Design review of a minibinder against a mycothiol-dependent maleylpyruvate isomerase domain protein

The target was the mycothiol-dependent maleylpyruvate isomerase metal-binding domain-containing protein from Actinomycetes.

Target sequence: MDSSDVREATTELLRVLGPHTDRDWAAVPAGSLEWSCRTTATHIAHDLLAYAGQVAARPDTAYLPFDLTVRPSATPADILRVVTAAAGLLATALDASPADARAWHWGPCDPTGFAAMGTAEILLHTHDITQGLAVEWPPPGPLCERVLARLFPDAPDGDPAAVLLWCTGRGDLDGRERRTSWVWQAALTE

Starting binder sequence: MSEYQKKHLEAVELAKKLYRENKAIDDDDYSRFILSEEEAKEAKKKGLDVNLKTRELYIPDVLLH

In silico complex, binder last:
């Protein structure tokens, strides 16, 4: 996975959520999250920027000590522009990174891992927002499959979107109850 | 699960617990908390961003999926 996956996921987010930016995202929970759709959209931008910072600075022991916030006056459309900017910064940092680069994510993570996590944050939180807005959107299978291959190598077989949602505690899968505790495998083991 | 995944999961679960059990310092910023001395030591041991002098915990947004 690389910057092209992050860009593809961002394009899909804008296509799906762009038509709904006139709605009150602050009043609606994002799926089963404790966060509103507005807060969840800001969180996508934060994670993408945090990952861009990791790839760029390559810290070996922690995440960089910042969070992204938006101004109280920011509209949903403004926040989607912030998401686009954060995705662009991650994509640029990935393009500039050598394949042997390592940055901290609870261990040494490579550029493919940060690309996969960035793509996953876009897909999963777009799903959460679409659930809150009552917008029907199946996460795109090819992107879900690439995320699973890098972050959940032990995932069960099945429809990639359904499997990814189950892996991340967002639904049942073929008689398997939803997970209540999970982490992806981002850090490399050797 | 790898040793890295185990450490990550422990930190996520502790962060979620502290998030639920403590009131944030700022109502519009859900990332800063004052902990007890015991909570602060546990959080520091798990690799969370804690100042042991002030017992101030900072939960980075990236940990709160």
């Amino acid at each position: 996975m690389d910057s092209s996956d992050v860009r593809e996921a961002t394009t899909e987010l804008l296509r799906v959520l762009g038509p709904h930016t006139d709605r009150d995202w602050a009043a609606v929970p994002a799926g089963s999250l404790e966060w509103s759709c507005r807060t969840t959209a800001t969180h996508i931008a934060h994670d993408l920027l945090a990952y861009a910072g990791q790839v760029a600075a390559r810290p070996d022991t922690a995440y960089l000590p910042f969070d992204l916030t938006v101004r109280p006056s920011a509209t949903p459309a403004d926040i989607l522009r912030v998401v686009t900017a954060a995705a662009g910064l991650l994509a640029t940092a990935l393009d500039a990174s050598p394949a042997d680069a390592r940055a901290w994510h609870w261990g040494p993570c490579d550029p493919t891992g940060f690309a996969a996590m960035g793509t996953a944050e876009i897909l999963l939180h777009t799903h959460d927002i679409t659930q809150g807005l009552a917008v029907e959107w199946p996460p795109p299978g090819p992107l879900c499959e690439r995320v699973l291959a890098r972050l959940f190598p032990d995932a069960p077989d099945g429809d990639p979107a359904a499997v990814l949602l189950w892996c991340t505690g967002r639904g049942d899968l073929d008689g398997r109850e939803r997970r209540t505790s999970w982490v992806w495998q981002a850090a490399l083991t050797e | 699960m790898s040793e890295y995944q185990k450490k990550h999961l422990e930190a996520v679960e502790l962060a979620k617990k502290l998030y639920r059990e403590n009131k944030a310092i700022d109502d519009d910023d859900y990332s800063r908390f004052i902990l007890s001395e015991e909570e602060a030591k546990e959080a520091k041991k798990k690799g969370l961003d804690v100042n042991l002098k002030t017992r101030e915990l900072y939960i980075p947004d990236v940990l709160l999926h």

All structures and binding effects described here were predicted by computation, and none was measured.

1. In the predictions, E13Y/Y58R appeared to compromise binding relative to the starting design, the first parent. The binder's helical Glu13 had hydrogen-bonded to target Ser181, and its strand residue Tyr58 had both bonded to and rested against target Asp67. Arginine might have paired with that aspartate, but the mutant could not be placed reliably, so the cause stayed unclear. The parent was kept.

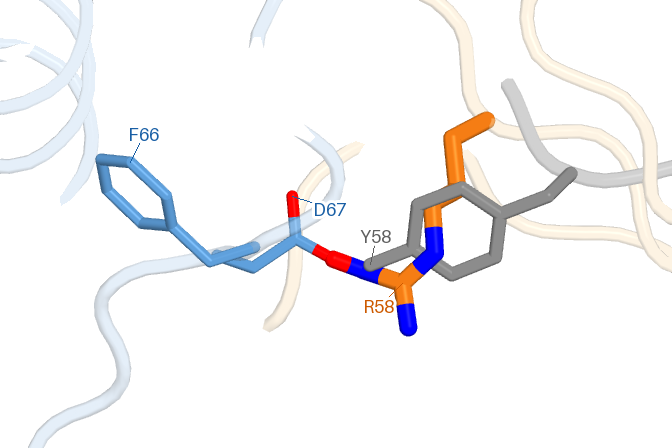
Y58R is shown near target Phe66 and Asp67, with the old side chain gray, the new one orange and target residues blue. These views use one predicted model apiece and draw its polar contacts as dashes; only those that persist from model to model count as bonds in the text.

2. V62W/H65W seemed roughly inconsequential for predicted binding and was not adopted. In the binder's C-terminal loop, Trp62 lay against target His46, Asp47 and Tyr63 but lacked valine's backbone hydrogen bond to His46. Trp65 kept histidine's contact with target Trp182 and lost Trp184. With the binder's Tyr58 and Leu63 also giving up contacts, gains and losses may have cancelled.

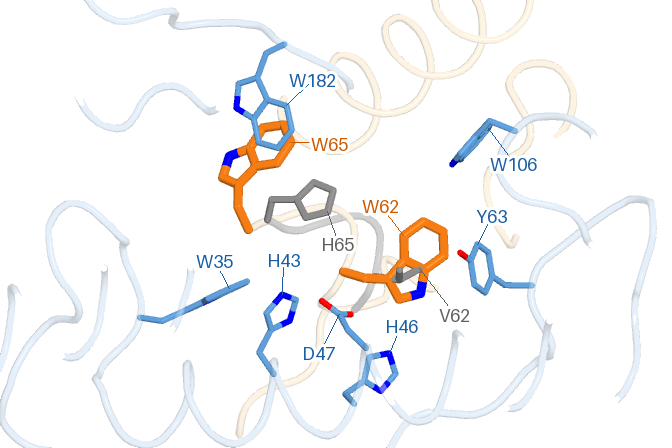
V62W/H65W is shown with target residues including His46, Asp47, Tyr63 and Trp182.

3. P60V/D61Q was predicted to be highly detrimental to binding, and the parent stood. In the same loop, Pro60 had only grazed target Asp67, whereas Asp61 had hydrogen-bonded to target His43 and, through its backbone, to Asp67. No dependable complex emerged. Losing proline's rigidity or aspartate's contacts could have unsettled the loop.

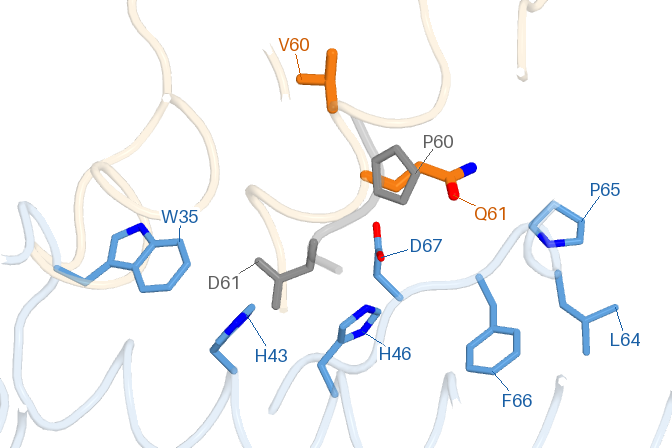
P60V/D61Q is overlaid on the parent's pose near target His43, His46 and Asp67.

4. Given A11I/G47S, the binder was expected to bind worse, so neither mutation was retained. Ala11, on its first helix, had sat against target Trp106, but the bulkier isoleucine made no lasting contact, perhaps because it did not fit beside the ring. Binder loop position 47 had no stable target contact before or after.

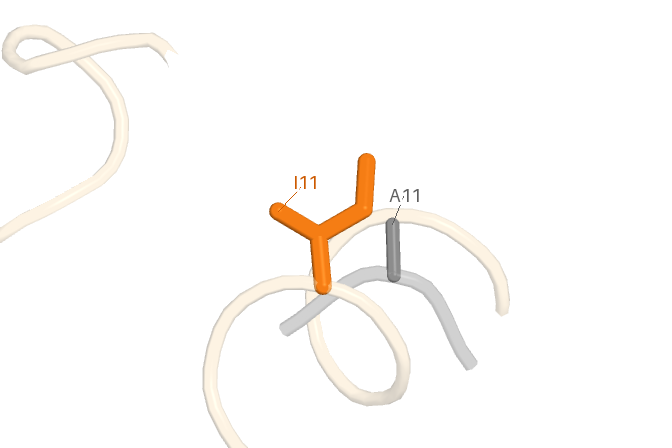
A11I is shown with the parent overlaid on the mutant's pose and no target residue close enough to draw.

5. In the models, A11G/V62P appeared to boost binding greatly, and this mutant became the parent. Gly11 only brushed target Trp106, and Pro62 lost valine's contacts with target His46 and Tyr63. The binder shifted, its Lys16 bonding to the backbone of target Thr180 and its Tyr19 meeting target Glu34, while its Tyr58 lost the bond to Asp67. The mutated residues' own contacts did not explain the gain, although a smaller helix residue or a stiffer loop may have allowed better seating.

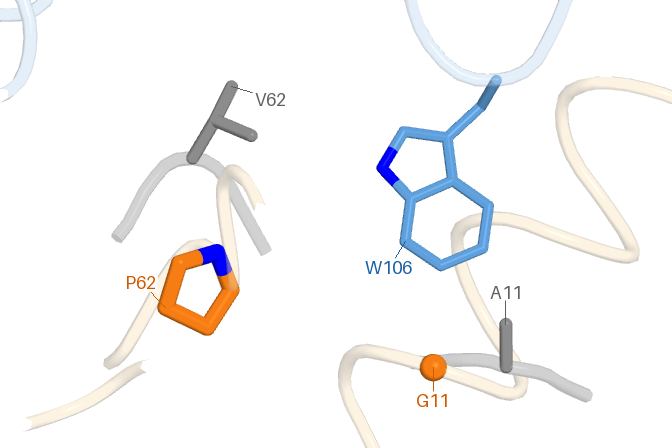
A11G/V62P is shown with target Trp106, the parent overlaid on the mutant's pose.

6. E13G, placed in this parent, seemed strongly unfavorable to modelled binding and was dropped. It removed the hydrogen bond to target Ser181 and supplied nothing in return. As a single mutation, it showed that Glu13 mattered, probably through that bond, though a second glycine could also have loosened the helix.

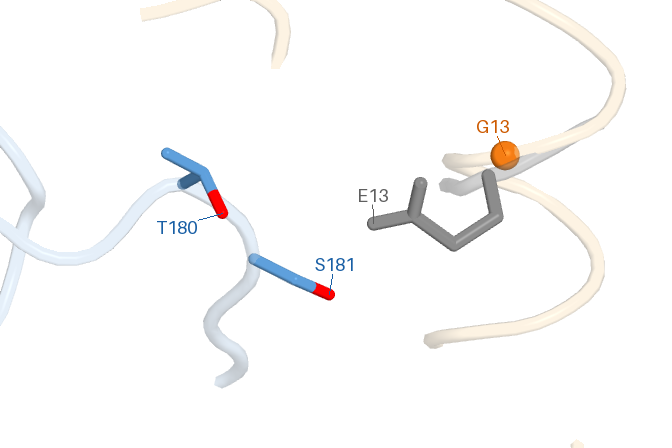
E13G is shown beside target Thr180 and Ser181.

7. D61N/L64A was computed to be very detrimental to binding and was discarded. Although close to target Asp47 and Glu121, binder Asp61 had hydrogen-bonded to Tyr51, His105 and Trp184 in this parent. Asn61 instead touched target Trp35 in a shifted pose. Binder Leu64 had covered Trp35, a contact the short alanine did not keep. Either loss may have outweighed any relief from charge repulsion.

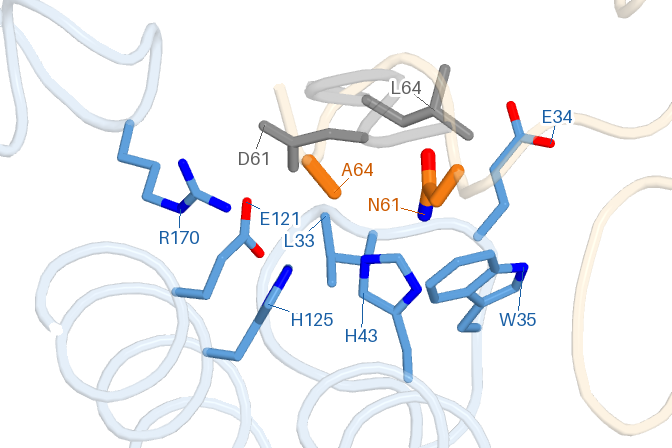
D61N/L64A is shown near target Trp35, Glu121, His125 and Arg170, the parent overlaid on the mutant's pose.

8. With H8Y/D29N, the binder was predicted to bind better, and both mutations were carried forward. On the first helix, His8 had contacted target Trp106 and Val183. Tyr8 kept that packing and traded a hydrogen bond to Trp106 for bonds and packing with His105 and Trp184, as suits a longer aromatic side chain with a polar tip. In a binder loop, Asn29 made no steady contact but removed a negative charge near target Asp67. The pose shifted again, bringing binder Tyr4 onto target Trp104 and binder Val12 onto Val183. Either mutation could have supplied the gain.

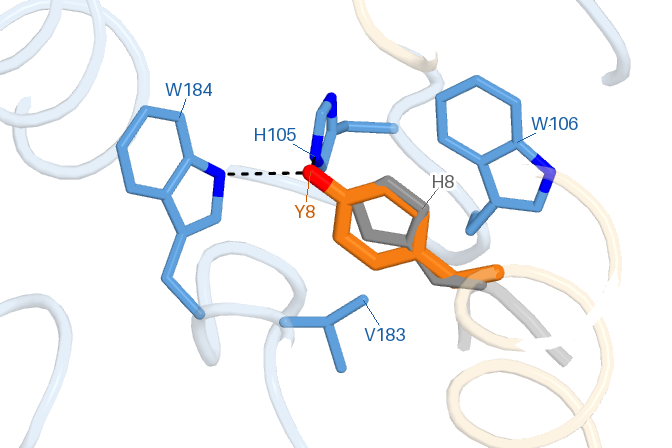
H8Y is shown among target His105, Trp106, Val183 and Trp184.

9. By computation, R32E/P62R appeared to compromise binding severely, leaving the parent unchanged. Binder Arg32, on a strand, had no persistent target contact, but Pro62 by now nestled against target Tyr51, Tyr63 and Trp106. A long, charged arginine may have suited that aromatic patch poorly, although the mutant gave no trustworthy pose to confirm it.

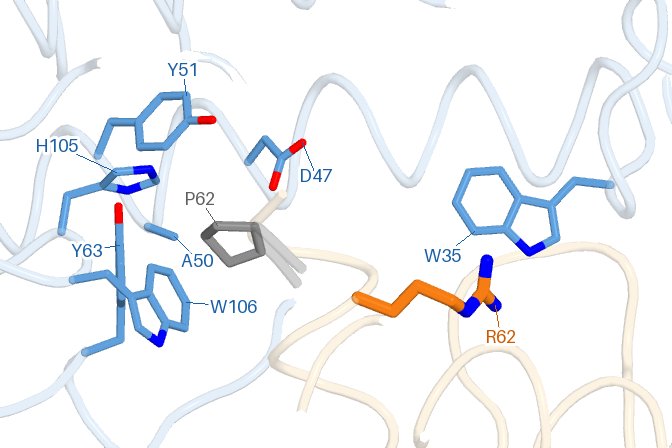
P62R is overlaid on the parent's pose near target Asp47, Tyr51, Tyr63 and Trp106.

10. Y4Q/L63V seemed very unfavorable to predicted binding and was set aside. Tyr4, near the start of the binder's helix, had lain across target Trp104, Trp106 and Gly107, whereas glutamine merely skimmed that region. Binder position 63 moved from target Trp106 to Trp182 and Trp184, and the salt bridge from binder Asp28 to target Arg38 disappeared. Both mutations reduced packing around Trp106, a plausible shared cost.

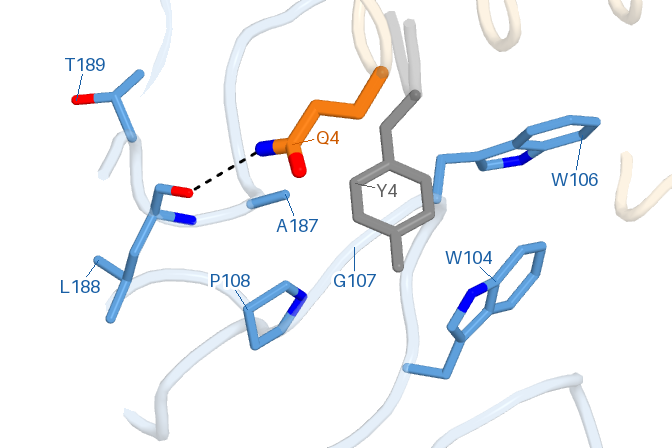
Y4Q is shown with target residues including Trp104, Trp106 and Gly107.

11. Y8V/L64S was expected to be highly detrimental to binding and was not kept. Valine lacked the ring and hydroxyl with which binder Tyr8 had engaged target His105 and Trp184, and serine lacked the hydrophobic bulk that Leu64 had offered target Trp35. The mutant's placement was too uncertain to reveal new contacts.

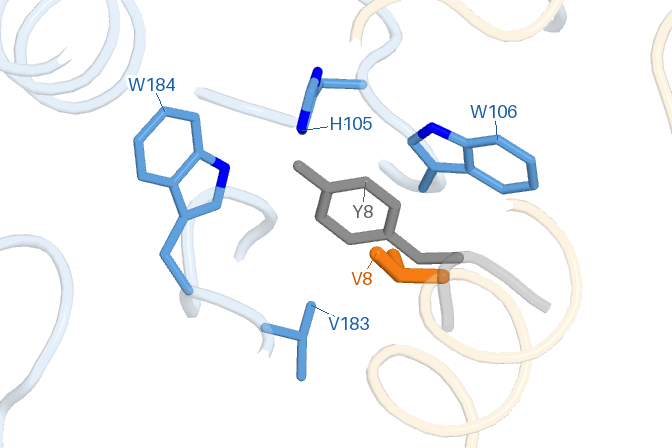
Y8V is shown with target His105, Trp106, Val183 and Trp184.

12. Given Y8W/E13M, the binder was modelled to bind far worse, and the parent remained. In a shifted pose, Trp8 touched the same target residues as tyrosine but made neither hydrogen bond to His105 or Trp184. Met13 only grazed target Ser181, where glutamate had bonded. This suggested that packing alone could not replace the helix's polar contacts.

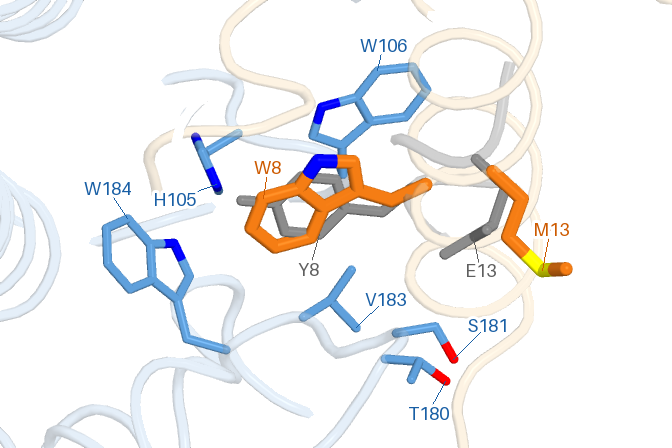
Y8W/E13M is shown with target residues including His105, Trp106, Ser181 and Trp184.

13. In the predictions, Y30N/S31L appeared to weaken binding, and it was dropped. The binder's loop residue Tyr30 had leaned on target Trp35, Thr39 and His43 and hydrogen-bonded to His46, while Ser31 had been peripheral. Neither replacement held a contact, making the lost ring the likelier cause.

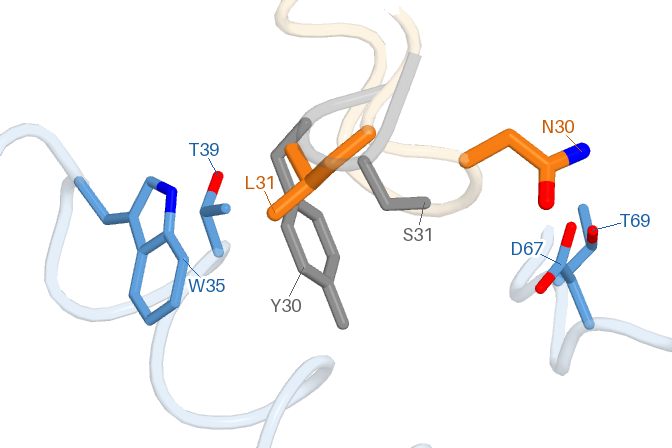
Y30N/S31L is shown near target Trp35, Thr39, Asp67 and Thr69, the parent overlaid on the mutant's pose.

14. The reversion P62V seemed unfavorable to computed binding, so proline stayed. Valine kept proline's contacts with target Tyr51, Tyr63 and Trp106 and added Asp47, so local packing did not explain the decline. Elsewhere, binder Tyr19 and Tyr30 lost hydrogen bonds to target Trp35 and His46, respectively. Proline may have helped by holding a loop shape that supported the surrounding interface.

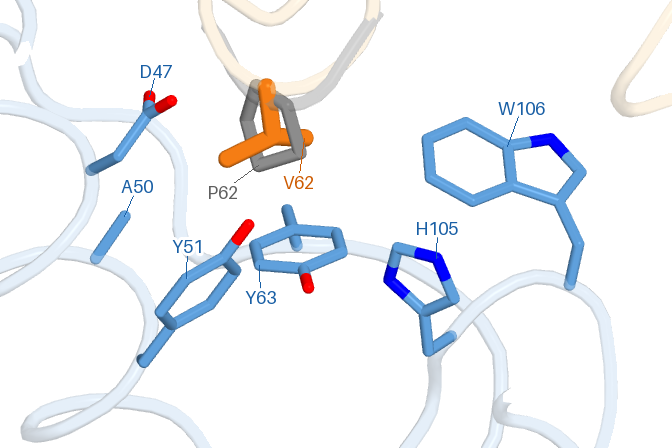
P62V is shown with target residues including Asp47, Tyr51, Tyr63 and Trp106.

15. Y4N/V12M was predicted to be strongly detrimental to binding and was discarded. Binder Asn4 retained target Trp106 but lost Trp104 and Gly107. Met12 reached target Trp182 in place of Val183, which binder Leu9 also left. New hydrogen bonds from binder Asp27 and His65 apparently did not offset the poorer fit of the helix.

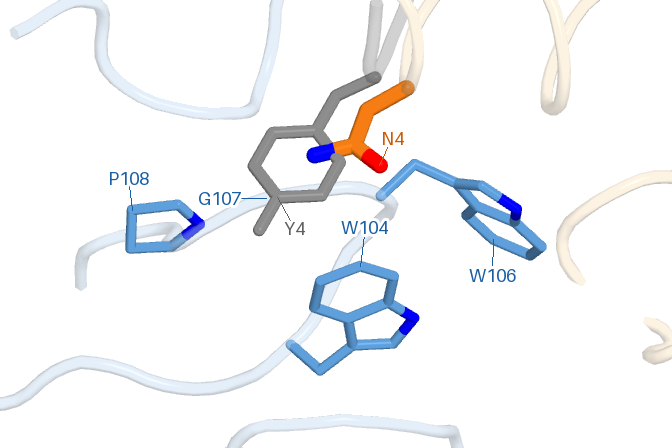
Y4N is shown beside target Trp104, Trp106, Gly107 and Pro108.

16. With D61A, the binder was expected to bind better, and this mutant became the parent. Binder Asp61 had hydrogen-bonded to target His43, His46 and the backbone of Asp47, but at the price of holding two negative charges close together. Alanine simply rested against His46 and Asp47, so relief from repulsion probably outweighed the lost bonds. Glutamine and asparagine had also removed the charge, in mutants that fared badly, but they were larger and came with second mutations in different parents.

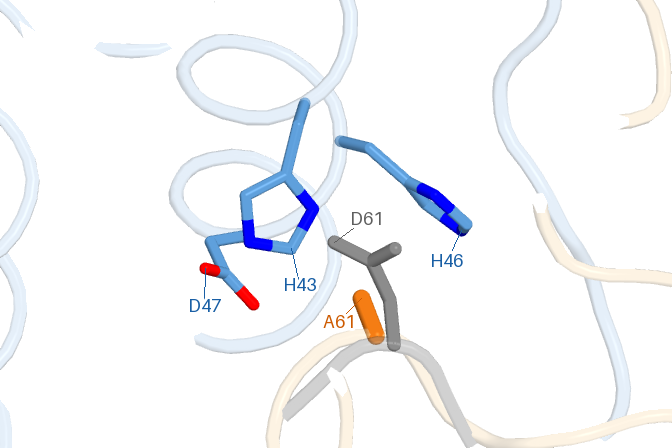
D61A is shown beside target His43, His46 and Asp47.

17. In the models, Y30K appeared to compromise binding, and it was not adopted. Binder Lys30 still lay along target Trp35 and Thr39 but lost tyrosine's packing and hydrogen bonds with His43 and His46. A flexible chain apparently replaced only part of what the ring and hydroxyl provided, despite new hydrogen bonds elsewhere.

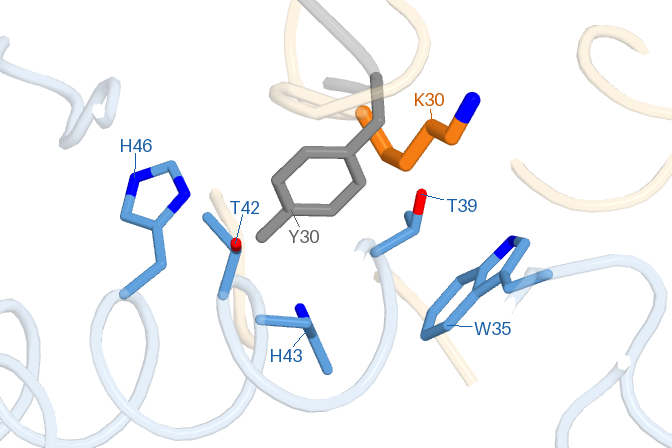
Y30K is shown with target Trp35, Thr39, Thr42, His43 and His46.

The best design overall was mutant 16, carrying H8Y/A11G/D29N/D61A/V62P. It was predicted to bind far better than the starting design, with a confidently modelled interface.

Final binder sequence: MSEYQKKYLEGVELAKKLYRENKAIDDDNYSRFILSEEEAKEAKKKGLDVNLKTRELYIPAPLLH

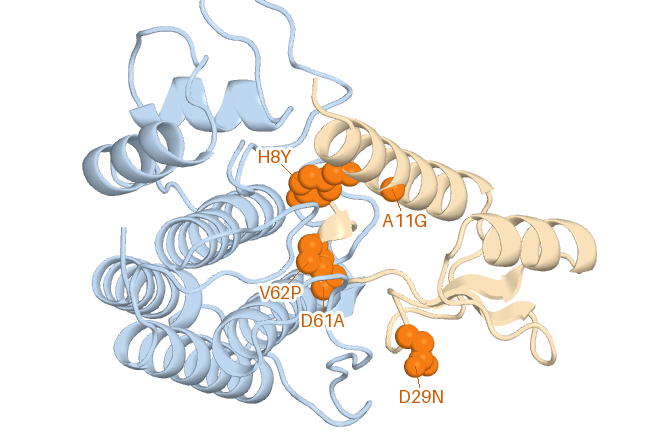
The final complex is shown with the target pale blue, the binder pale orange and the side chains that differ from the start as orange spheres.

On the binder's first helix, the predictions favored an aromatic Tyr4 over target Trp104 and Trp106, and a Tyr8 offering both packing and hydrogen bonds to target His105 and Trp184. Aliphatic Leu9 and Val12 covered target Val183, while polar Glu13 and Lys16 bonded to target Ser181 and Thr180. A small residue seemed preferable at binder position 11.

In the binder's loops, they favored Tyr30 against target Trp35, His43 and His46, a small, uncharged Ala61 beside target Asp47, and a rigid Pro62 against target Tyr51, Tyr63 and Trp106. Hydrophobic Leu63 and Leu64 covered target Trp106 and Trp35, and Asp28 paired with target Arg38. Single mutations supported the choices at binder positions 13, 30, 61 and 62, while the others rested on paired mutations or contacts alone. The predictions argued against shrinking the contacting tyrosines and leucines, removing the hydrogen bonds at binder positions 8 and 13, giving up Pro62, or placing an acid beside target Asp47.